# Tuning a minibinder against an ABC transporter ATPase

A phenylalanine stands in a loop of the target, with a methionine beside it and two more phenylalanines just beyond. Charged and polar residues surround this oily stretch. The protein is the ATPase component of an ABC-type cobalamin/Fe3+-siderophore transport system from Methanomassiliicoccales, possibly just one domain of it.

Target sequence: MVHLDVNGVIFSYGSKKVLDDVSFSITNGEIVGILGQNGSGKTTLLNCINSEYRPKHGTVVIRDFSPEALEHSESQSSSADVQNLSNSERSRIIATVEQSSFMSFPFSVMETVRMGRYSHTGMFDDDEEEIEKIYEVMKSTGILKFADRSVNELSGGEWRRVMIAQALAQEPEILLLDEPTLHLDINHQFELMDLLRSIVSERNILIVIVTHDLPLAARYCDKIIIMKEGKIVDAGPAEDTITTANIENIFHMRAKIGYDKDIKGIGVFLIEKIDCDE

Starting binder, a 91-residue miniprotein: DRERRRREREAYRFMGMLQEVYREYFKGRIGSEEVREELREVIDFLREYGADPEDLEELEEAYEVFFETGDIEDLERVIYAMYDLMFKLLR

Structure prediction before any mutation:
């Protein structure tokens, strides 16, 4: 059972404090949504979790991950501060789904997914086993039919699925996504979230999503962490955290919330902006 | 064909590594010396598997430009050339 522990994390850009004593613990087998308005620190927190940003104070620790991620572990399980992992070790535990490519080279879909295996080089792996892993990932993400197409020719939704497949090829225990549904048509947003649910169910990994889409998070996330001005203001099961009070006080919106049998979950109906003079 | 499969496996490993090296350098997490070491490893791979000597000379020239400048655009040029040569080896 893998745990992600964020312990008293403080982060600043120069003199501007962006995260102010952020603490929480989450575990595998669920989708966790980090919610907040722009400027709340949610993307900065994600970057501390993936070790891109070193916090001024506090730690991000992953506990009880598979010891095979480390080069010289003798324990049955391992724990580490993310800042103390090598890039290779970290890439076997945490995968981040990039929102856009840093490079525009016209790889095929198959080539892109195969590149996700780079950190799993070993003398004992055979080619047939590696090919089976790649095939399985492409099949489970619904992109096998695009294998020979260039990633530069894909729709935004198709491209997102390819990036998820590349990340899954790393065989991570934690999958991080920053605004994964942004700029997708509504139907493709739901298709992507359904995919993430199936990944959690099939692989029992931890998925962490940064988003500001309240209705979608309420429907698909098991746990919610709400951020405001660099602090956690509420955290817990989605049904306990997505409340009219929180939506009003943090997001400045009046809303209706209720259980819906057709979606088998809580629904959020955003009604109107409210003034928060108090 | 066993040699061909090994060559293919190594090429994809290097392609993935280069994507990560580019990202880390772009973000300022690694310095040019570490990048140069990784790029040299790829050049050695390409030479070992018989890349065209003229292509390797052009790659070495691009590498030297990046070595001197440290500019991200020069790194990108080197990496794209490496991708092209790897695909030539893989056909």
């Amino acid at each position: 059972m893998v745990h992600l522990d964020v312990n008293g994390v403080i982060f600043s850009y120069g003199s501007k404090k962006v995260l102010d004593d952020v603490s929480f613990s989450i575990t595998n087998g669920e989708i966790v949504g980090i919610l907040g308005q722009n400027g709340s620190g949610k993307t900065t927190l994600l970057n501390c979790i993936n070790s891109e940003y070193r916090p001024k104070h506090g730690t991000v620790v992953i506990r009880d991950f598979s010891p095979e991620a480390l080069e010289h572990s003798e324990s049955q399980s391992s724990s580490a501060d993310v800042q103390n992992l090598s890039n290779s070790e970290r890439s076997r535990i945490i995968a981040t789904v990039e929102q856009s490519s840093f490079m525009s080279f016209p790889f095929s879909v198959m080539e892109t997914v195969r590149m996700g295996r780079y950190s799993h080089t070993g003398m004992f792996d055979d080619d047939e086993e590696e090919i089976e892993k790649i095939y399985e990932v492409m099949k489970s993400t619904g992109i096998l039919k695009f294998a020979d197409r260039s990633v530069n020719e894909l729709s935004g939704g198709e491209w997102r699925r390819v990036m998820i497949a590349q990340a899954l090829a790393q065989e991570p225990e934690i999958l991080l996504l920053d605004e994964p549904t942004l700029h997708l048509d509504i139907n493709h947003q739901f298709e992507l979230m359904d995919l993430l649910r199936s990944i959690v169910s099939e692989r029992n990994i931890l998925i962490v999503i940064v988003t500001h889409d309240l209705p979608l998070a309420a429907r698909y996330c098991d746990k919610i962490i709400i951020m405001k001005e660099g602090k956690i203001v509420d955290a817990g099961p989605a049904e306990d955290t997505i409340t009219t009070a929180n939506i009003e006080n943090i997001f400045h919106m009046r809303a209706k919330i209720g259980y819906d049998k057709d979606i088998k979950g809580i629904g959020v109906f955003l009604i109107e902006k409210i003034d928060c003079d108090e | 064909d066993r040699e061909r499969r090994r060559r293919e496996r190594e090429a994809y490993r290097f392609m993935g590594m280069l994507q990560e090296v580019y990202r880390e350098y772009f973000k300022g997490r690694i310095g040019s010396e570490e990048v140069r070491e990784e790029l040299r490893e790829v050049i050695d791979f390409l030479r070992e598997y018989g890349a065209d000597p003229e292509d390797l000379e052009e790659l070495e020239e691009a590498y030297e430009v990046f070595f001197e400048t440290g500019d991200i655009e020069d790194l990108e040029r080197v990496i794209y050339a490496m991708y092209d040569l790897m695909f030539k080896l893989l056909r």

The binder lays helix 1 along the site, from the target's D127 and R114 to its F102 and E52, while helix 4 covers the target's M103, F105 and F107. All structures and effects described here come from computed models of the interface, not from measurement. Each variant is built on the baseline, meaning the best design so far, and compared with it. Substitutions are always in the binder.

## 1. R29F

The binder's R29, in the loop after helix 1, hydrogen-bonds to the target's S51 and the backbone of E52, but also lies near the target's positive R90. With phenylalanine here, the modelled interaction gets stronger, and R29F enters the baseline.

The ring packs against the target's E52 and Y53. Gaining an aromatic neighbour and shedding a like charge probably outweigh the lost hydrogen bonds.

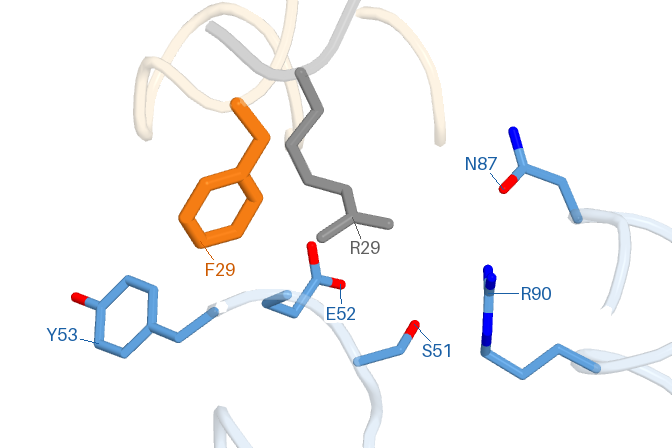
R29F near the target's S51, E52, Y53 and R90, with the old side chain gray, the new one orange and target residues blue. The close-ups each come from a single predicted structure, whose polar contacts are dashed; some don't hold up in repeat predictions, and the text doesn't count them.

## 2. E24K/F87L

E24 on helix 1 sits near the target's equally negative E52, and F87 on helix 4 touches the target's F105, F107 and E111. The pair brings a predicted gain, and both substitutions are kept.

K24 exchanges one repulsion for another, as it now approaches the target's R90. L87 holds both phenylalanines and leaves E111, while the binder's M15 gains contact with F107. The smaller leucine may let the helices settle better, though the two effects cannot be separated.

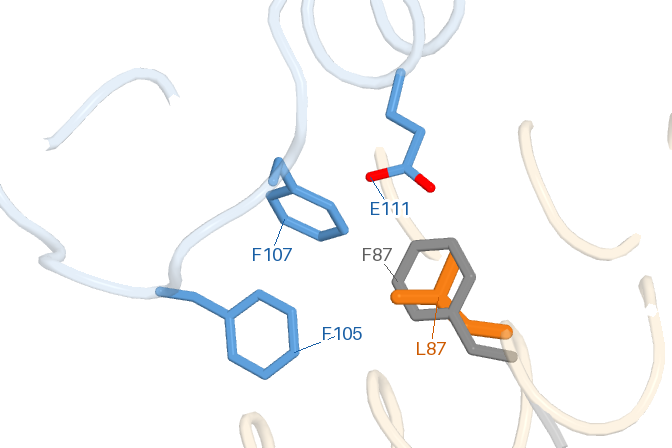
F87L with the target's F105, F107 and E111.

## 3. R9K/G16F/Y83F

On helix 1, R9 forms a salt bridge with the target's D127, and G16 only grazes M115 and Y118. On helix 4, Y83 lies across the target's M103, F105 and F107. This variant is inferior by the score and is dropped.

K9 keeps the salt bridge, F83 swaps F105 for P106, and F16 reaches the target's M115, Y118 and Q166. Meanwhile the binder's R13 and E20 lose their packing on the target's T121 and Y118. A ring in place of glycine may wedge helix 1 outward, although any of the three substitutions could contribute.

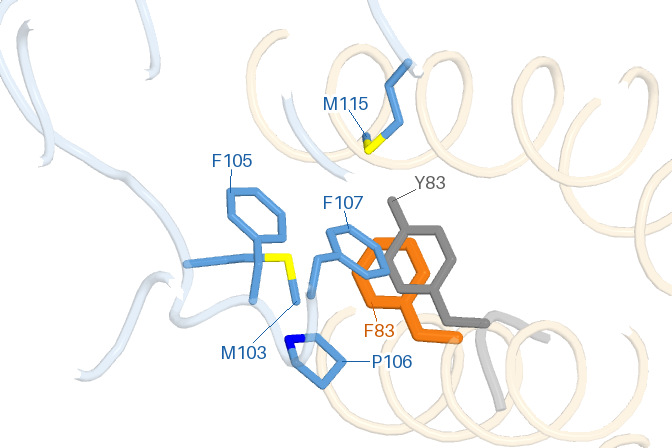
Y83F among the target's M103, F105, P106 and F107.

## 4. G16Y/Y80L/Y83M

Besides G16 and Y83, this variant changes Y80 on helix 4, which packs on the target's M103 and F105 and hydrogen-bonds to S104 and the loop backbone. The modelled interaction weakens, so the baseline stays.

Y16 makes the same contacts as F16 did, with the same losses at the binder's R13 and E20. L80 retains only the target's M103, and M83 touches P106 and F107, so neither reaches F105. Crowding at position 16 and thinner coverage of the loop are both plausible causes.

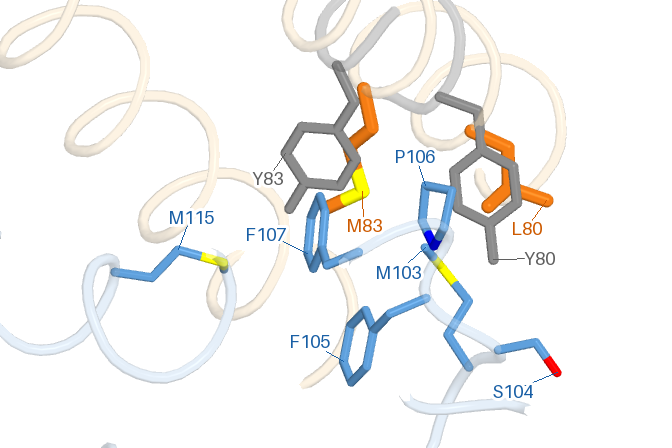
Y83M and Y80L beside the target's loop from M103 to F107.

## 5. E10L

E10 belongs to helix 1 but makes no lasting contact with the target. Leucine is predicted to be harmless, with no clear benefit, and is not adopted.

L10 finds no partner either. A hydrophobic side chain presumably adds little when it has no target surface to cover.

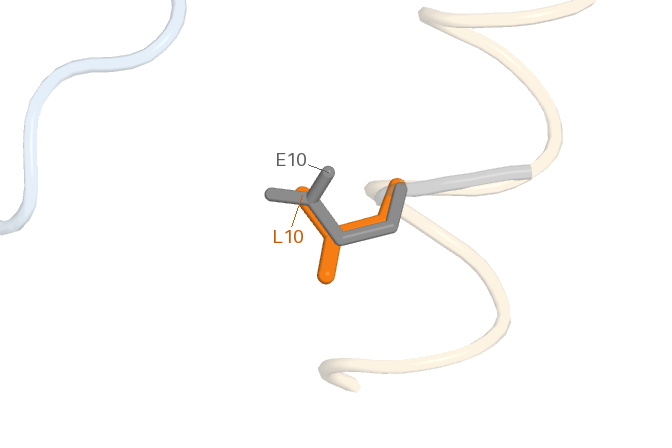
E10L, with no target residue close enough to draw.

## 6. G16F/F26Q

G16 lightly brushes the target's M115 and Y118, while F26, near the end of helix 1, packs against the target's F102. The result is a predicted loss, and both substitutions are discarded.

F16 again adds contacts as the binder's R13 and E20 lose theirs. Q26 has no steady partner, and the binder's Y22 lets go of the target's M103. Removing an aromatic partner of F102 may compound the suspected crowding at position 16.

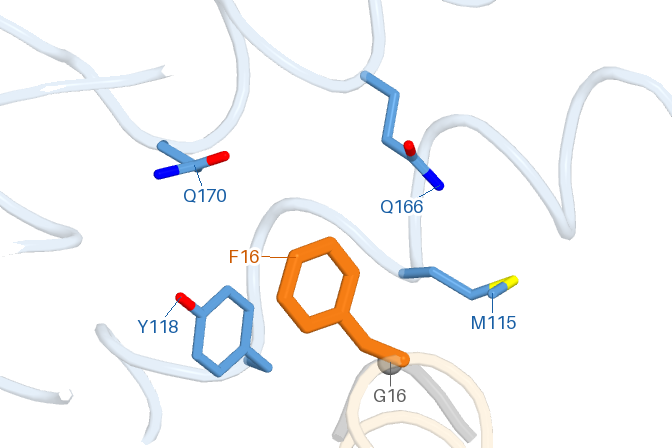
G16F facing the target's M115, Y118, Q166 and Q170.

## 7. Y12Q

Y12 on helix 1 rests on the target's E111 and R114. Glutamine is predicted to be harmful, and tyrosine stays.

Q12 touches R114 alone. Nearby salt bridges also vanish, from the binder's R5 to the target's D127 and from the binder's E8 to R114. This single substitution suggests that the ring provides a broad face for the target's long charged side chains and helps position the start of the helix.

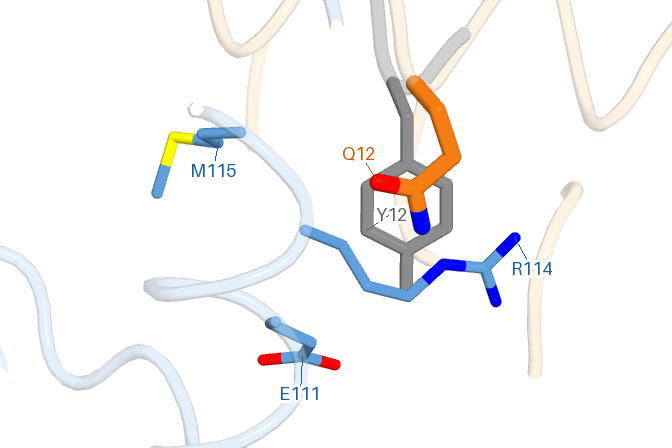
Y12Q beside the target's E111, R114 and M115.

## 8. D84K

D84 on helix 4 leans against the target's F105. Reversing its charge leaves the modelled interaction essentially unchanged, so aspartate is retained.

K84 makes the same contact. With no charged partner in evidence, the sign probably matters little here.

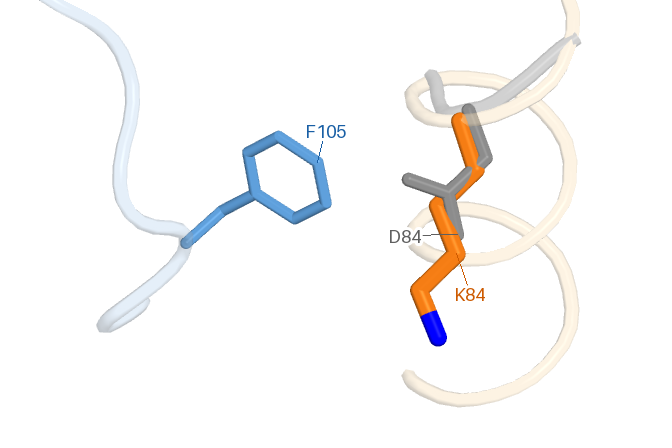
D84K next to the target's F105.

## 9. K24I/F26W/F29Y

The binder's K24 lies near the target's R90, F26 packs on the target's F102, and F29 touches its E52 and Y53. Changing them together produces a large predicted loss, and none is carried forward.

I24 scarcely reaches the target's N87, W26 still meets F102, and Y29 keeps E52 but loses Y53. The enlarged rings may fit poorly, but these modest contact changes do not explain so steep a drop.

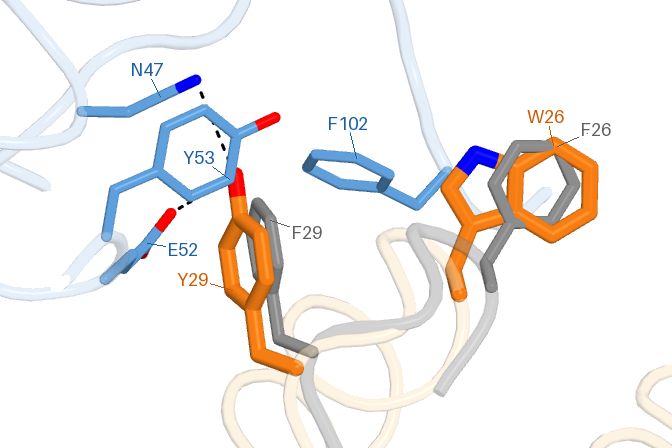
F29Y and F26W with the target's N47, E52, Y53 and F102.

## 10. R23Q/Y80N

R23 on helix 1 forms salt bridges with the target's E52 and E98 and packs on F102. The binder's Y80 both packs and hydrogen-bonds along the target's M103 to F105. By the score, the variant is inferior, and it is set aside.

Q23 keeps only F102, and N80 only F105. The binder's K24 picks up a salt bridge to the target's E52, evidently without making up the difference. Losing a positive charge between two glutamates is a likely cost, though it is not tested alone.

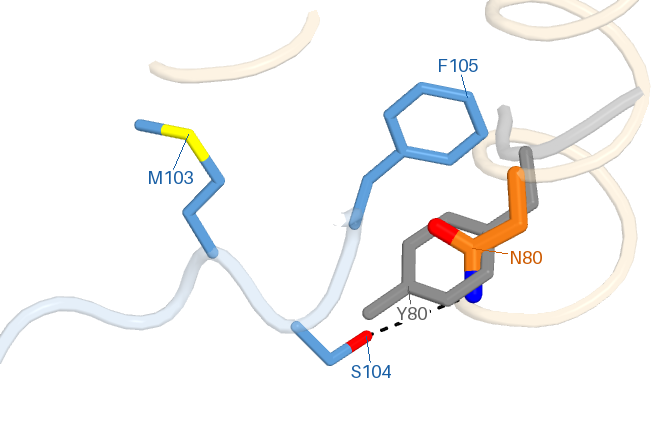
Y80N alongside the target's M103, S104 and F105.

## 11. R13F/G16D/Y22R

All three positions are on helix 1: R13 packs on the target's Y118 and T121, G16 skims M115 and Y118, and Y22 lies on F102 and M103. The modelled interaction becomes much weaker, and the variant is rejected.

F13 and D16 each touch only the target's Y118. R22 has no stable contact, and the binder's F26 comes away from the target's F102, so that ring loses both aromatic partners. This loss, along with an acid placed near the target's hydrophobic M115, could account for the result.

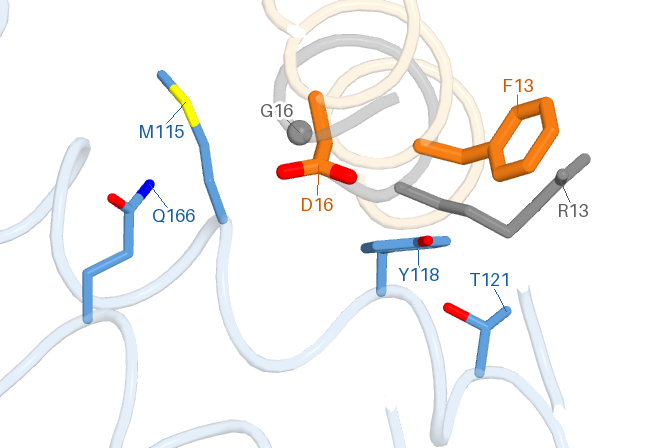
G16D and R13F near the target's M115, Y118, T121 and Q166.

## 12. F26Y/Y80L

The binder's F26 contacts the target's F102, and Y80 spans its M103, S104 and F105. This combination is predicted to be harmful and goes no further.

Y26 preserves the F102 contact. L80 keeps just M103, which the binder's E76 now also touches. The cost could lie in the new hydroxyl at position 26 or in leucine's fit against the loop, and the contacts cannot decide between them.

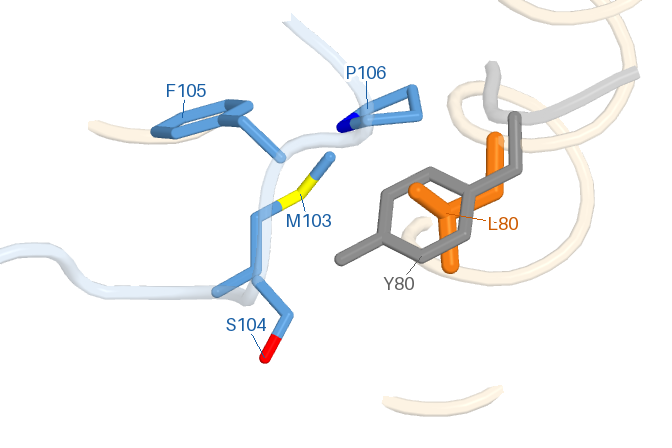
Y80L with the target's M103, S104, F105 and P106.

## 13. Y12H/K24I/L87I

The binder's Y12 rests on the target's E111 and R114, K24 is close to the target's R90, and L87 packs on its F105 and F107. The variant is far inferior by the score, and the baseline stands.

The prediction cannot place this binder reliably, so there are no new contacts to interpret. Y12H is a suspect given the glutamine result, but K24I also appeared in the large loss of variant 9.

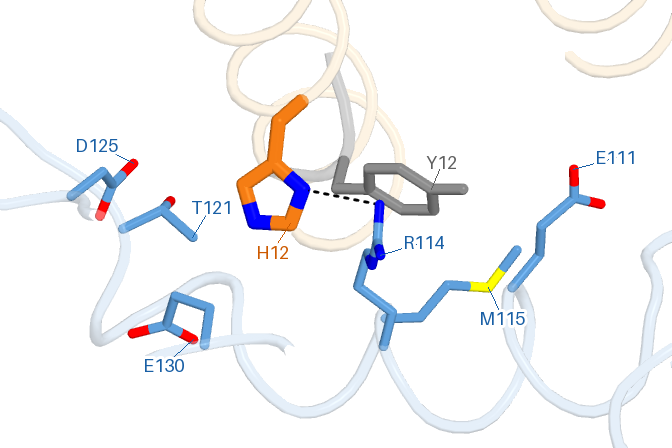
Y12H with the target's E111, R114 and M115 among the surrounding residues.

## 14. Y80A

Alanine removes the ring and hydroxyl with which the binder's Y80 engages the target's M103, S104 and F105. The substitution is predicted to be harmless, but offers no clear gain, so Y80 remains.

A80 still touches F105, and the binder's E76 makes contact with M103. The tyrosine's hydrogen bonds thus seem dispensable, perhaps because they only replace bonds to water. This shifts suspicion toward the accompanying substitutions in variants 4, 10 and 12, although leucine and asparagine could carry costs of their own.

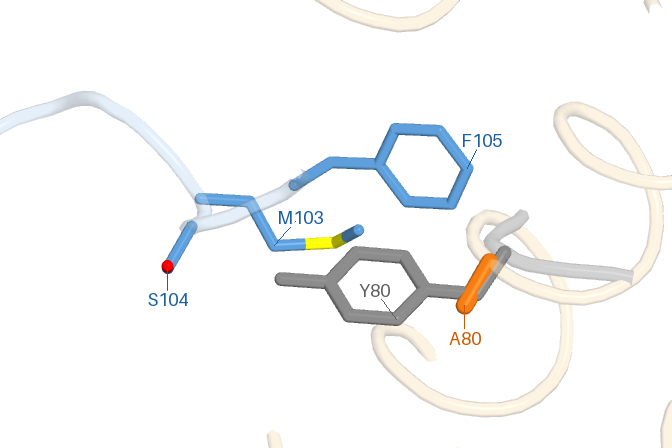
Y80A opposite the target's M103, S104 and F105.

## 15. Y12R

The binder's Y12, lying on the target's E111 and R114, now becomes arginine. The predicted loss is large, and the substitution is discarded.

R12 packs against the target's R114, bringing like charges together, and makes no salt bridge to E111. As with glutamine, the salt bridges from the binder's R5 and E8 disappear. Repulsion on top of the missing ring probably explains the heavier penalty.

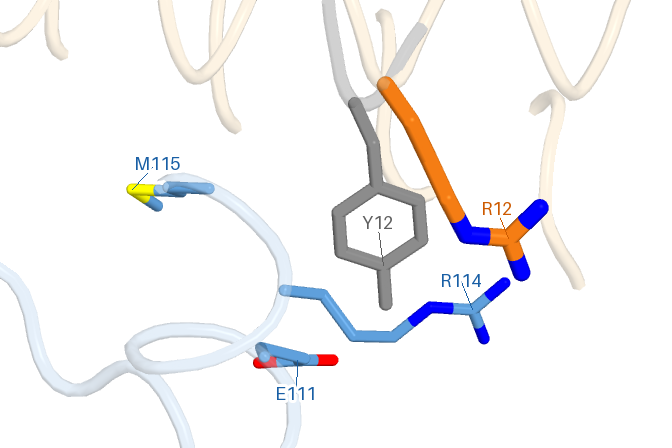
Y12R near the target's E111, R114 and M115.

## 16. K24R/Y83Q

The binder's K24 has only the target's R90 as a close neighbour, whereas Y83 covers the target's M103, F105 and F107. The modelled interaction gets weaker, leaving the baseline as it is.

R24 packs on the target's E52 and forms a salt bridge with it, while remaining near R90. Q83 retains only F107, and the binder's Y80 loses some hydrogen bonds. A polar amide seems a poor cover for this hydrophobic patch, and the new salt bridge does not rescue the variant.

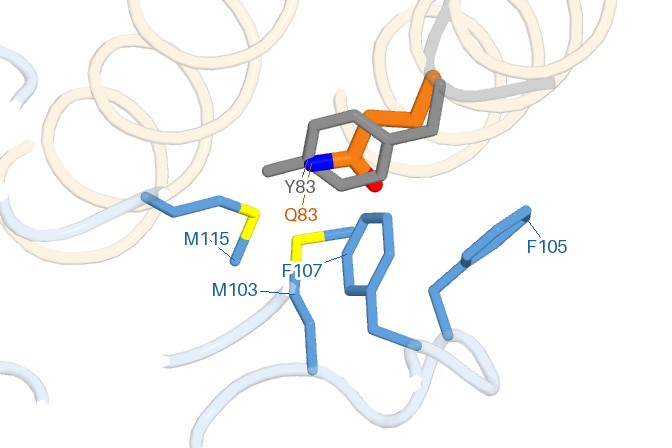
Y83Q facing the target's M103, F105, F107 and M115.

## 17. R13K/K24R/Y83F

The binder's R13 touches the target's Y118 and T121, K24 sits near the target's R90, and Y83 lies on its M103, F105 and F107. Together the substitutions are predicted to be helpful, and all three join the baseline.

K13 keeps T121, R24 again pairs with the target's E52, and F83 preserves tyrosine's contacts. The binder's Q19 gains the target's M103 as I79 loses it. Comparison with variant 16 suggests that a ring at position 83 lets the new salt bridge pay off, but R13K also differs. Y83F was part of the loss in variant 3, too, so no single substitution earns the credit.

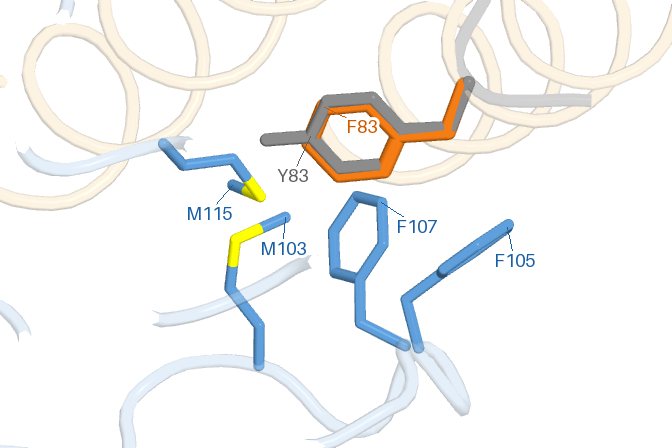
Y83F against the target's M103, F105, F107 and M115.

## What the target wants

Variant 17 is the best design overall. It carries R13K/E24R/R29F/Y83F/F87L relative to the start, is far superior to it by the score, and has a confidently predicted interface.

Final binder: DRERRRREREAYKFMGMLQEVYRRYFKGFIGSEEVREELREVIDFLREYGADPEDLEELEEAYEVFFETGDIEDLERVIYAMFDLMLKLLR

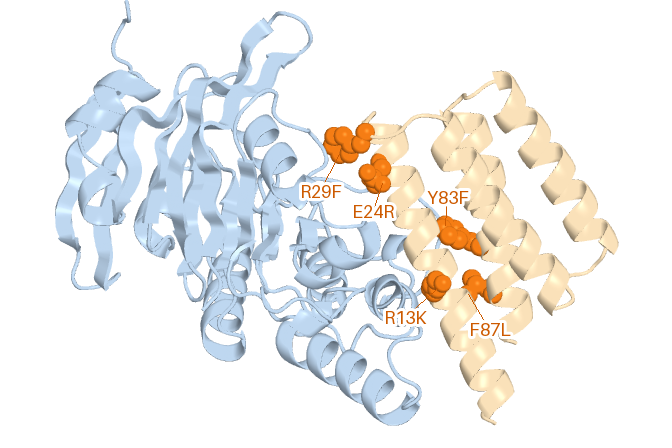
The final complex, with the target pale blue, the binder pale orange and side chains that differ from the start as orange spheres.

The clearest preferences in the predictions come from single substitutions. They favor tyrosine at binder position 12, against the target's E111 and R114, and phenylalanine over arginine at 29, against the target's E52 and Y53. Glutamine and especially arginine are best avoided at 12.

Combined substitutions give more tentative guidance. The predictions favor hydrophobic cover for the target's loop, with the binder's Y22 and F26 on F102, a ring at 83 over M103, F105 and F107, and leucine at 87. They also favor arginines at binder positions 23 and 24 facing the target's E52, with R23 reaching E98 as well. At the other end, the best model retains salt bridges from the binder's R5 and R9 to the target's D127, and from the binder's E8 to the target's R114.

Every variant that replaces the binder's G16, puts isoleucine at 24, or exchanges a ring at 22, 26 or 83 for a non-aromatic side chain brings a predicted loss, though always alongside other substitutions. Binder positions 10, 80 and 84 appear more forgiving, accepting leucine, alanine and lysine respectively with little predicted effect.